The starting design was a 67-residue minibinder set against bacterial aspartate 1-decarboxylase. Its third and fourth helices, and the loop joining them, lay across a target strand and the surface beside it. Every structure and binding effect described here was computed, and none was measured.

Target: MQRTLLGGKIHRATVTQADLHYVGSITIDKVLMDAADLVEGEQVQVVDIDNGARLVTYVIEGPAGSGVIGINGAAARLISVGDLVIIMSFRQVEESERASWAPRVAHVNERNELVAIGADPSEPVPGADDQVSSKVLVH

Starting design: GRSMTAQEILDALTEEQREQMLQAAKDDDFFAFALVVLEVQPGSVAADVLSDLWERIKAEVEEEEAQ

A model of the two together, with the target as the first chain:
């Protein structure tokens, strides 16, 4: 039996471009892709923190080190430059491998600089006072 | 805030951290490499600095393997 589990996540990235005229996709700095274990063509979900929009698209590799987060196509009507987004990929994991599975979570600041990498998607970025661990609510 | 350059990070590495970066490059493991950089660079690290440093460390590994 397979489960769909979180694979990679880029948490609180700032949208740097939004272009209606490109084919529907999200362009991501190669450095951030590598930090979050994302590859070109991979399906991702994007959640806009500023307005609650959710979409499914695929990743286009952006120039390494550029800090680019580009929303391409019709999604540019929903997501604006300057918005904070969460970018997540999901993987099919065999039940036999589930206990050893760990996602790769990249945390960035408002300039898309890397501030932390971890394997616990519920933990806030160190020093981010506006976040609470989702595990606080479980006993 | 001011982030460190790739050269400043290289100059600040302990011997153990340098060996960890070299091993990450040998393994083509960007995740392990980025963890070491975050230990050295307080706060945050710019993506262009990460890219520059990663390329430098990979070049060093290639040079060592050619000897």
């Amino acid at each position: 039996m397979q489960r769909t589990l979180l694979g990679g996540k880029i948490h609180r990235a700032t949208v740097t471009q939004a272009d209606l005229h490109y084919v529907g996709s999200i362009t991501i700095d190669k450095v951030l892709m590598d930090a979050a274990d994302l590859v070109e063509g991979e399906q991702v979900q994007v959640v806009d923190i500023d307005n609650g929009a959710r979409l499914v698209t695929y990743v286009i590799e952006g120039p390494a080190g550029s800090g680019v987060i580009g929303i391409n196509g019709a999604a540019a009507r929903l997501i604006s430059v300057g918005d904070l987004v969460i970018i997540m990929s999901f993987r099919q994991v065999e039940e036999s491998e589930r206990a050893s599975w760990a996602p790769r979570v990249a945390h960035v600041n408002e300039r898309n600089e890397l501030v932390a990498i971890g394997a616990d998607p519920s933990e806030p970025v160190p020093g981010a006072d506006d976040q609470v661990s989702s595990k606080v609510l479980v006993h | 805030g001011r982030s460190m350059t790739a050269q400043e990070i290289l100059d600040a590495l302990t011997e153990e951290q340098r060996e960890q970066m070299l091993q990450a490059a040998k393994d083509d493991d960007f995740f392990a490499f980025a963890l070491v950089v975050l230990e050295v660079q307080p706060g945050s690290v710019a993506a262009d600095v990460l890219s520059d440093l990663w390329e430098r460390i990979k070049a060093e590994v290639e040079e060592e393997e050619a000897q």

From the binder's third helix, Phe31, Leu35 and Leu38 gathered around target Ile117, while Phe30 rested on a short target helix. The binder's loop hydrogen-bonded to the strand through Ser44 and Val45, and its fourth helix covered target Val31, Ala64 and Gly65. This design was the first baseline, and all edits were to the binder.

## Trial 1: positions 45 and 50

Asparagine went in place of Val45, which shared a backbone hydrogen bond with target Leu114, and tryptophan in place of Leu50, which touched target Val31 and Leu114. Predicted binding strength was far lower than for the baseline. No reliable pose emerged. A polar group and a bulky ring may have suited this hydrophobic patch poorly.

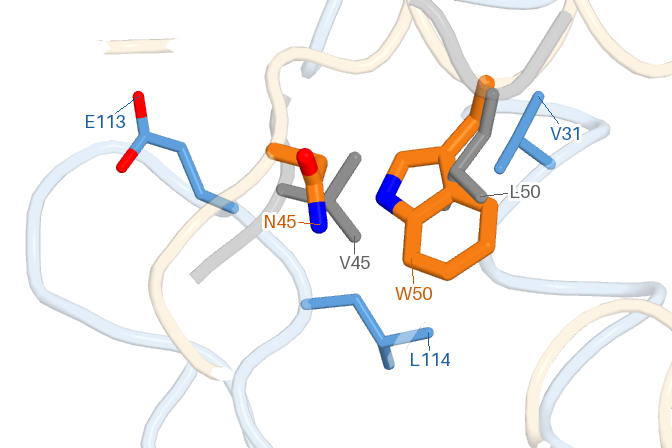
Asparagine at 45 and tryptophan at 50, overlaid on the earlier pose near target Val31 and Leu114, with old side chains gray, new ones orange and target residues blue. Here and below, any dashes link polar atoms that lie close in one sampled model; the discussion ignores those that don't recur across predictions.

## Trial 2: positions 35 and 45

Next came isoleucine in place of Leu35, which touched target Ile117, and alanine in place of Val45, beside target Leu114. The pair was predicted to make a poorer binder. Ala45 kept the backbone bond but lost the packing, and Ile35 made no lasting contact. Either loss of hydrophobic contact could have been responsible.

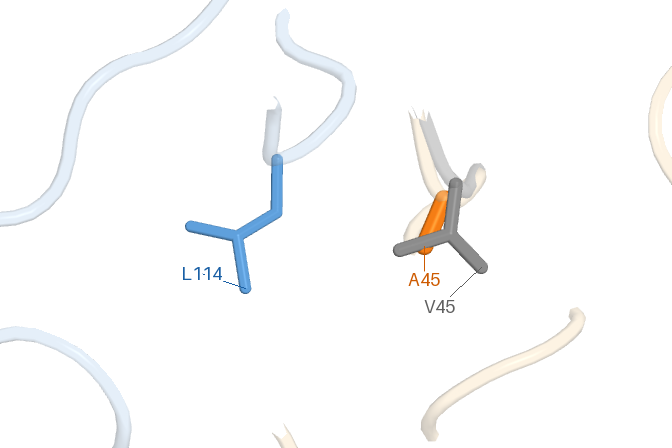
Alanine in place of Val45, beside target Leu114.

## Trial 3: positions 44, 45 and 48

Leucine went in place of Ser44, threonine in place of Val45 and glutamine in place of Asp48. The serine had hydrogen-bonded to target Asn109 and Glu113, while the other two made backbone bonds to target Leu114 and Gly65, respectively. Modelled affinity fell sharply, with no dependable pose. Losing the serine hydroxyl was one plausible cause.

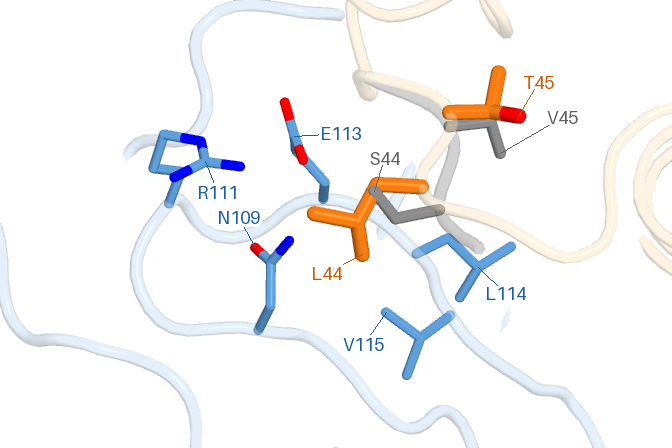
Leucine at 44 and threonine at 45, overlaid on the earlier pose near target Asn109, Glu113 and Leu114.

## Trial 4: positions 30, 31 and 46

This trial put asparagine in place of Phe30, leucine in place of Phe31 and valine in place of Ala46. Phe30 had covered target Val31, Asp34 and Ala35, Phe31 had met target Arg104 and Ile117, and Ala46 had grazed target Glu113. The prediction was for much weaker binding, and the pose was uncertain. Removing both rings probably sacrificed buried surface.

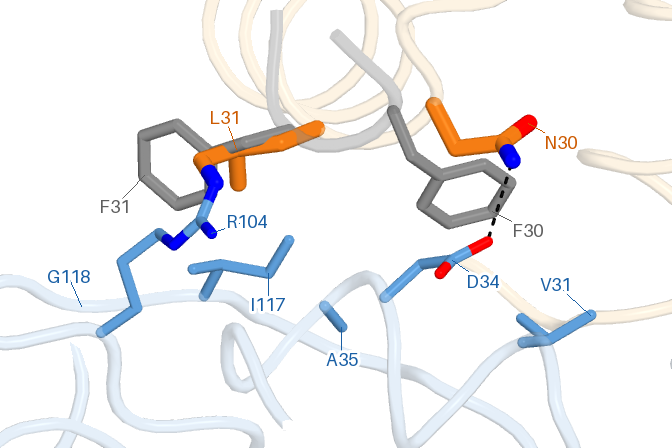
Asparagine at 30 and leucine at 31, near target Val31, Ala35, Arg104 and Ile117.

## Trial 5: positions 30, 44 and 45

Valine went in place of Phe30, on the target helix, with lysine in place of Ser44 and tryptophan in place of Val45, both against the target strand. The computed verdict was greatly reduced binding. Without a trustworthy pose, crowding by the larger loop residues was only a guess.

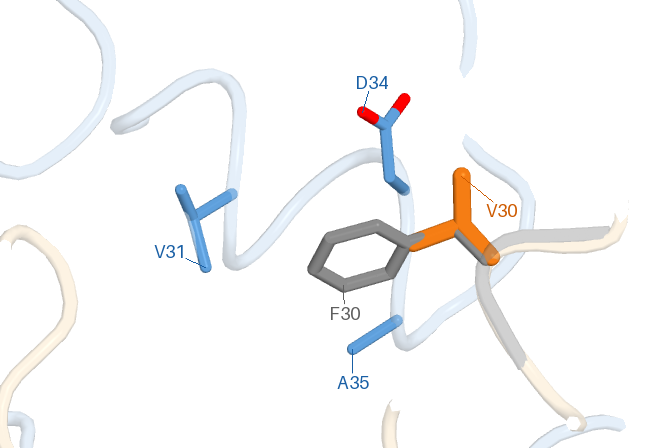
Valine in place of Phe30, overlaid on the earlier pose near target Val31, Asp34 and Ala35.

## Trial 6: position 46

The only edit was lysine in place of Ala46, which just brushed target Glu113. It was predicted to help. The longer side chain settled against that glutamate, and its positive charge may have suited the acidic neighbor, although no salt bridge appeared. Lys46 joined the baseline.

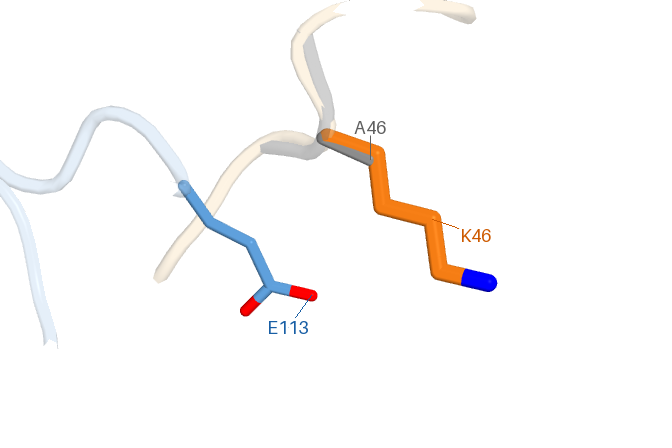
Lysine in place of Ala46, beside target Glu113.

## Trial 7: position 30

Valine in place of Phe30 was now tried alone, removing the ring from target Val31, Asp34 and Ala35. Predicted binding strength was far below the baseline's. Valine reached only target Asp34, while binder Leu50 lost target Leu114 and binder Ser51 lost target Ala64. In this background, the ring apparently helped seat the wider interface.

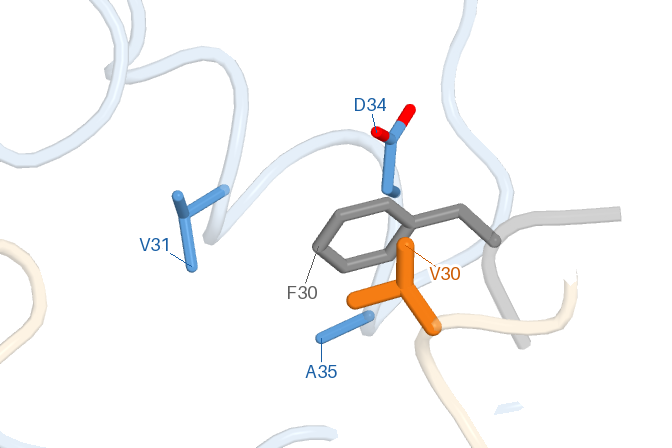
Valine in place of Phe30, with target Val31, Asp34 and Ala35.

## Trial 8: positions 30 and 53

Valine in place of Phe30, on the target helix, was paired with valine in place of Leu53, which had no regular target contact. The result was predicted to be a much poorer binder, with no reliable pose. Shortening residue 53 evidently did not compensate for the missing ring here.

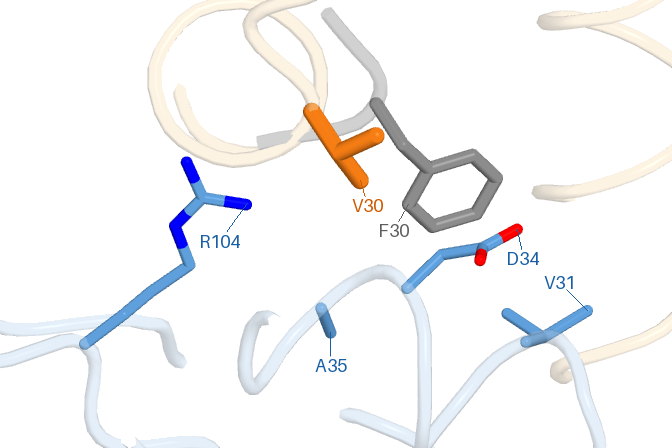
Valine in place of Phe30, near target Val31, Asp34, Ala35 and Arg104.

## Trial 9: positions 1 and 15

Serine went in place of Gly1 and aspartate in place of Glu15, both away from the interface. Modelled affinity held roughly steady. Neither new residue engaged the target, which probably explained the indifference, and neither was kept.

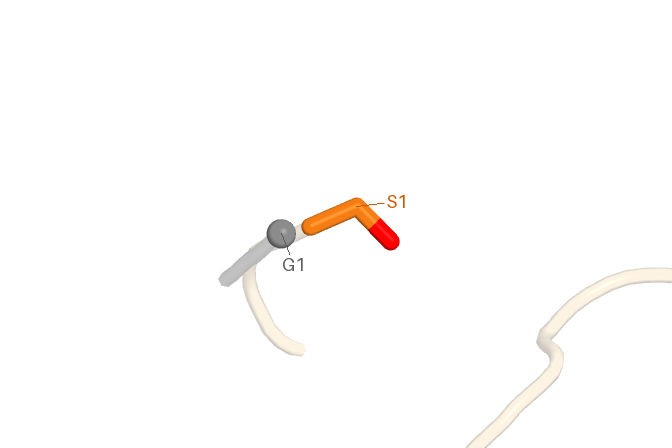
Serine in place of Gly1, with no target residue close enough to draw.

## Trial 10: position 47

Leucine went in place of Ala47, which sat against target Val31 and Gly65 at the start of the fourth helix. On this prediction, binding would be much weaker. The model found no convincing pose, leaving it unclear whether the fault lay in leucine's fit or in the surrounding binder.

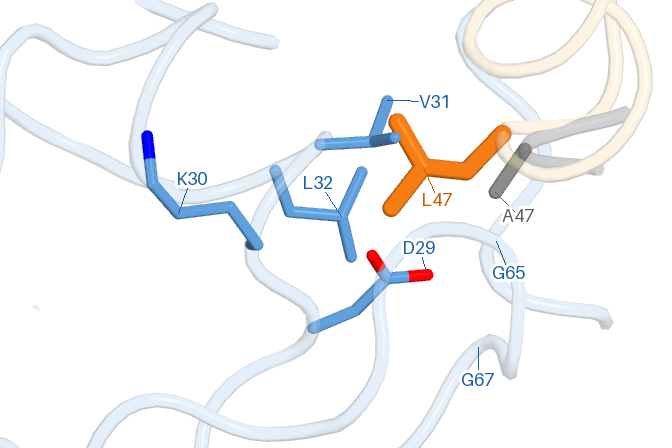
Leucine in place of Ala47, overlaid on the earlier pose near target Asp29, Val31, Leu32 and Gly65.

## Trial 11: position 44

Arginine went in place of Ser44, which in this baseline touched and hydrogen-bonded to target Glu113. The computed verdict was sharply reduced binding, without a settled pose. Opposite charges might have attracted, but the site seemed to need serine's short reach more.

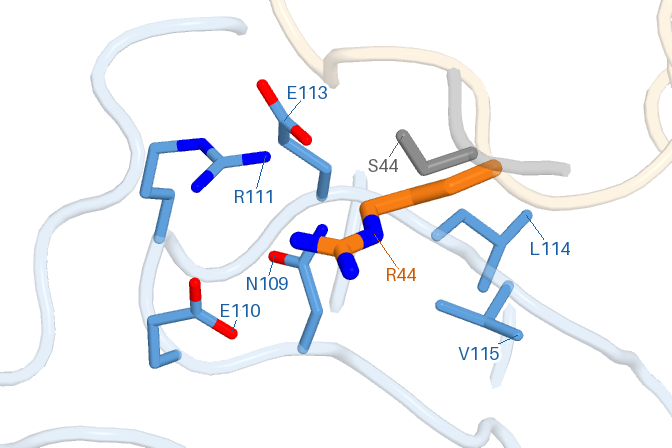
Arginine in place of Ser44, overlaid on the earlier pose near target Asn109, Glu113 and Val115.

## Trial 12: positions 47 and 61

Leucine in place of Ala47, beside target Val31 and Gly65, returned with alanine in place of Val61, which lay off the interface. The combination was predicted to help. Leu47 kept alanine's partners and added target Asp29, Leu32 and Asn112, though binder Asp48 lost its backbone bond to target Gly65. Fuller packing plausibly contributed, but leucine alone had fared badly, and the contacts did not explain why Ala61 mattered. Both edits entered the baseline.

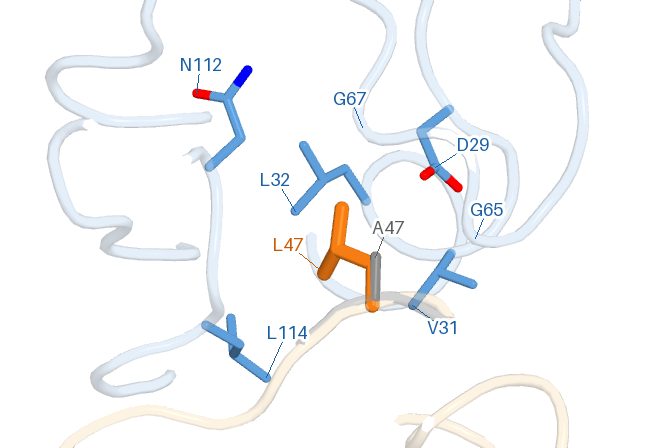
Leucine in place of Ala47, among target Asp29, Val31, Leu32, Gly65 and Asn112.

## Trial 13: positions 26, 30 and 53

Arginine went in place of Lys26, valine in place of Phe30 and valine in place of Leu53. Only Phe30 had held the target, at Val31, Asp34 and Ala35. Predicted binding strength was higher than for the baseline, and all three edits were carried forward.

Val30 touched target Asp34 and Ala35, while Arg26 and Val53 stayed off the interface. Binder Phe31 gained target Ala35, binder Ala34 gained target Ile117, and binder Asp48 recovered its bond to target Gly65, although binder Leu50 lost target Leu114. The third helix may have reseated around the smaller residue. The same valines had fared badly in trial 8, so Arg26, the edits from trial 12, or both presumably made the difference.

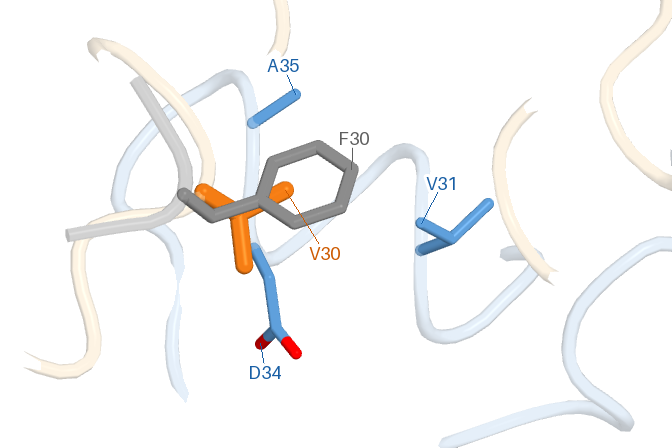
Valine in place of Phe30, beside target Val31, Asp34 and Ala35.

## Trial 14: position 48

Serine went in place of Asp48, whose backbone bonded to target Gly65. It was predicted to leave binding essentially unchanged. Serine preserved both the bond and the packing, suggesting that the acidic side chain was dispensable. The baseline retained aspartate.

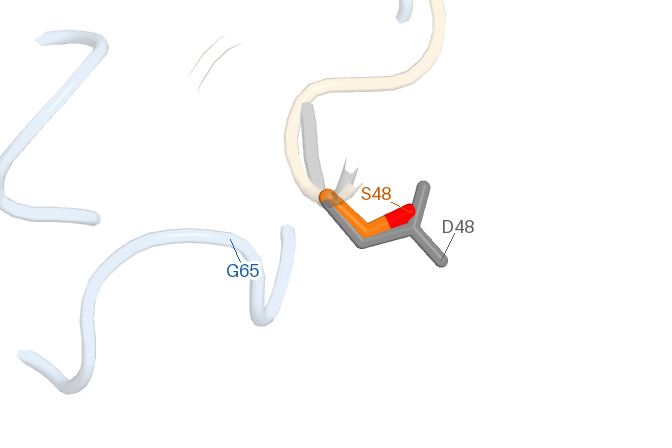
Serine in place of Asp48, beside target Gly65.

## Trial 15: positions 44, 45 and 47

Tyrosine went in place of Ser44, isoleucine in place of Val45 and tyrosine in place of Leu47. The old residues had respectively bonded to target Glu113, bonded to target Leu114, and nestled by target Val31 and Leu32. Modelled affinity fell steeply, and no reliable pose remained. The added bulk may have forced the loop off the strand.

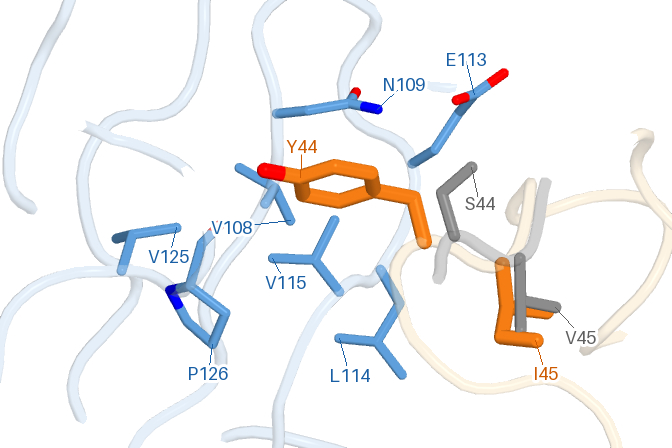
Tyrosine at 44 and isoleucine at 45, overlaid on the earlier pose near target Asn109, Glu113 and Leu114.

## Trial 16: position 44

Asparagine went in place of Ser44, the hydrogen-bond partner of target Glu113. The prediction was for far weaker binding, with the pose unresolved. Asparagine can also donate hydrogen bonds, so size or geometry probably mattered beyond polarity.

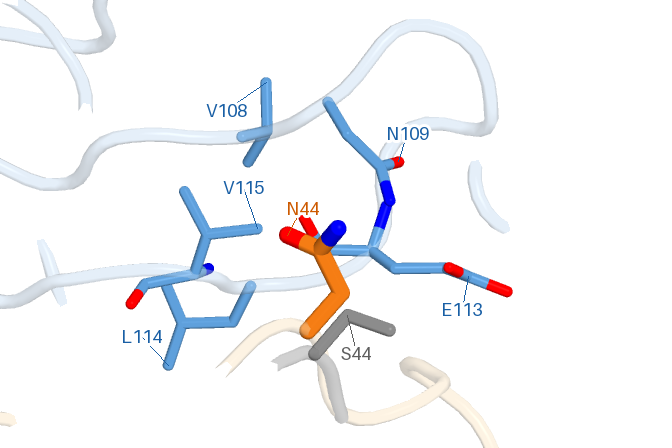
Asparagine in place of Ser44, overlaid on the earlier pose near target Asn109 and Glu113.

## Trial 17: positions 44 and 46

Threonine went in place of Ser44 and tyrosine in place of Lys46, both neighbors of target Glu113. The computed verdict was much reduced binding, with no credible pose. Threonine retained a hydroxyl, but its extra methyl group, the loss of lysine, or both could have upset the loop.

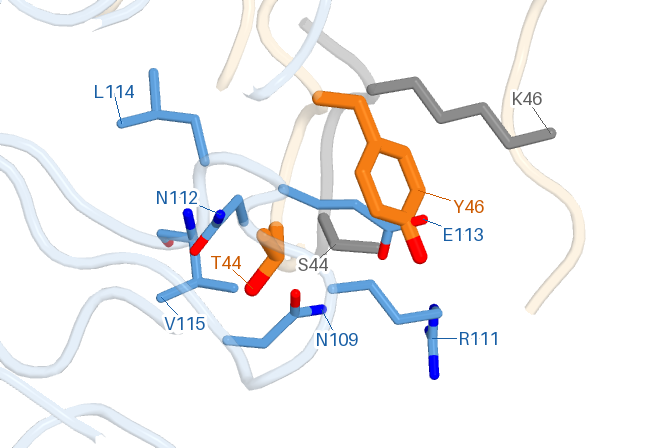
Threonine at 44 and tyrosine at 46, overlaid on the earlier pose near target Asn109, Arg111 and Glu113.

## Trial 18: position 1

Serine in place of Gly1, at the tip of the chain and clear of the target, was tried alone. It was predicted to do little. Serine likewise made no lasting contact, and glycine stayed.

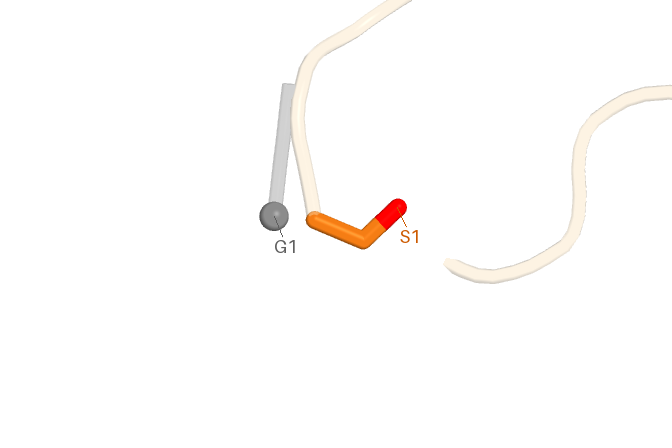
Serine in place of Gly1, with no target residue near enough to show.

## Trial 19: position 37

Threonine went in place of Val37, a third-helix residue without a regular target partner. Predicted binding strength was about level with the baseline's. The similarly shaped threonine also stayed off the interface, probably explaining the tolerance, and was not kept.

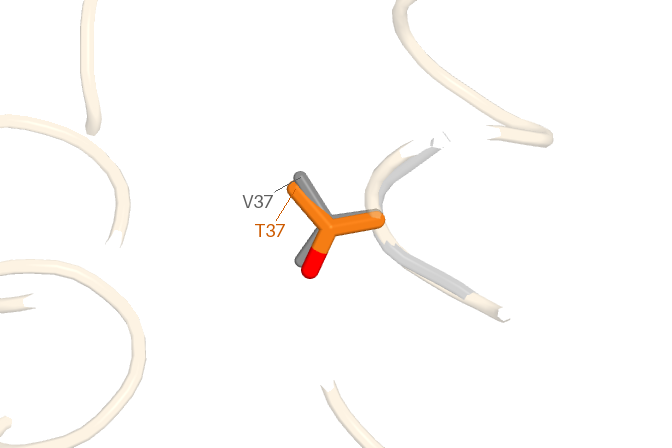
Threonine in place of Val37, with no target residue within drawing range.

## What the target wants

The best design came from trial 13 and carried Arg26, Val30, Lys46, Leu47, Val53 and Ala61. It was predicted to bind far better than the start, with a confidently modelled interface that included a salt bridge from binder Asp29 to target Arg104.

Final design: GRSMTAQEILDALTEEQREQMLQAARDDDVFAFALVVLEVQPGSVKLDVLSDVWERIKAEAEEEEAQ

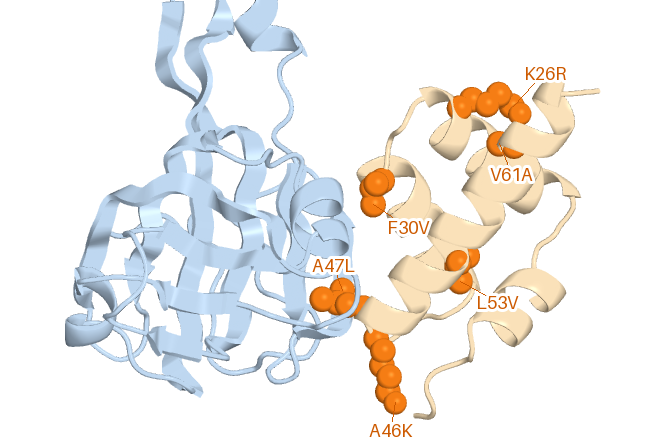
The final complex, with the target pale blue, the binder pale orange and side chains that differ from the start as orange spheres.

The predictions favored hydrophobic binder residues at 31, 35 and 38 around target Ile117, and at 47 and 50 beside target Val31. In the loop, they favored serine at 44 and lysine at 46 against target Glu113, with valine at 45 bonding through its backbone to target Leu114. Position 48 bonded to target Gly65 through its backbone and accepted aspartate or serine.

The clearest thing to avoid was enlarging Ser44, since every variant that did so was predicted to bind far worse. Replacing Val45 also fared poorly, though it was never tested alone. Finally, the predictions favored Leu47 and Val30 only alongside edits away from the interface, so neither should be transplanted by itself.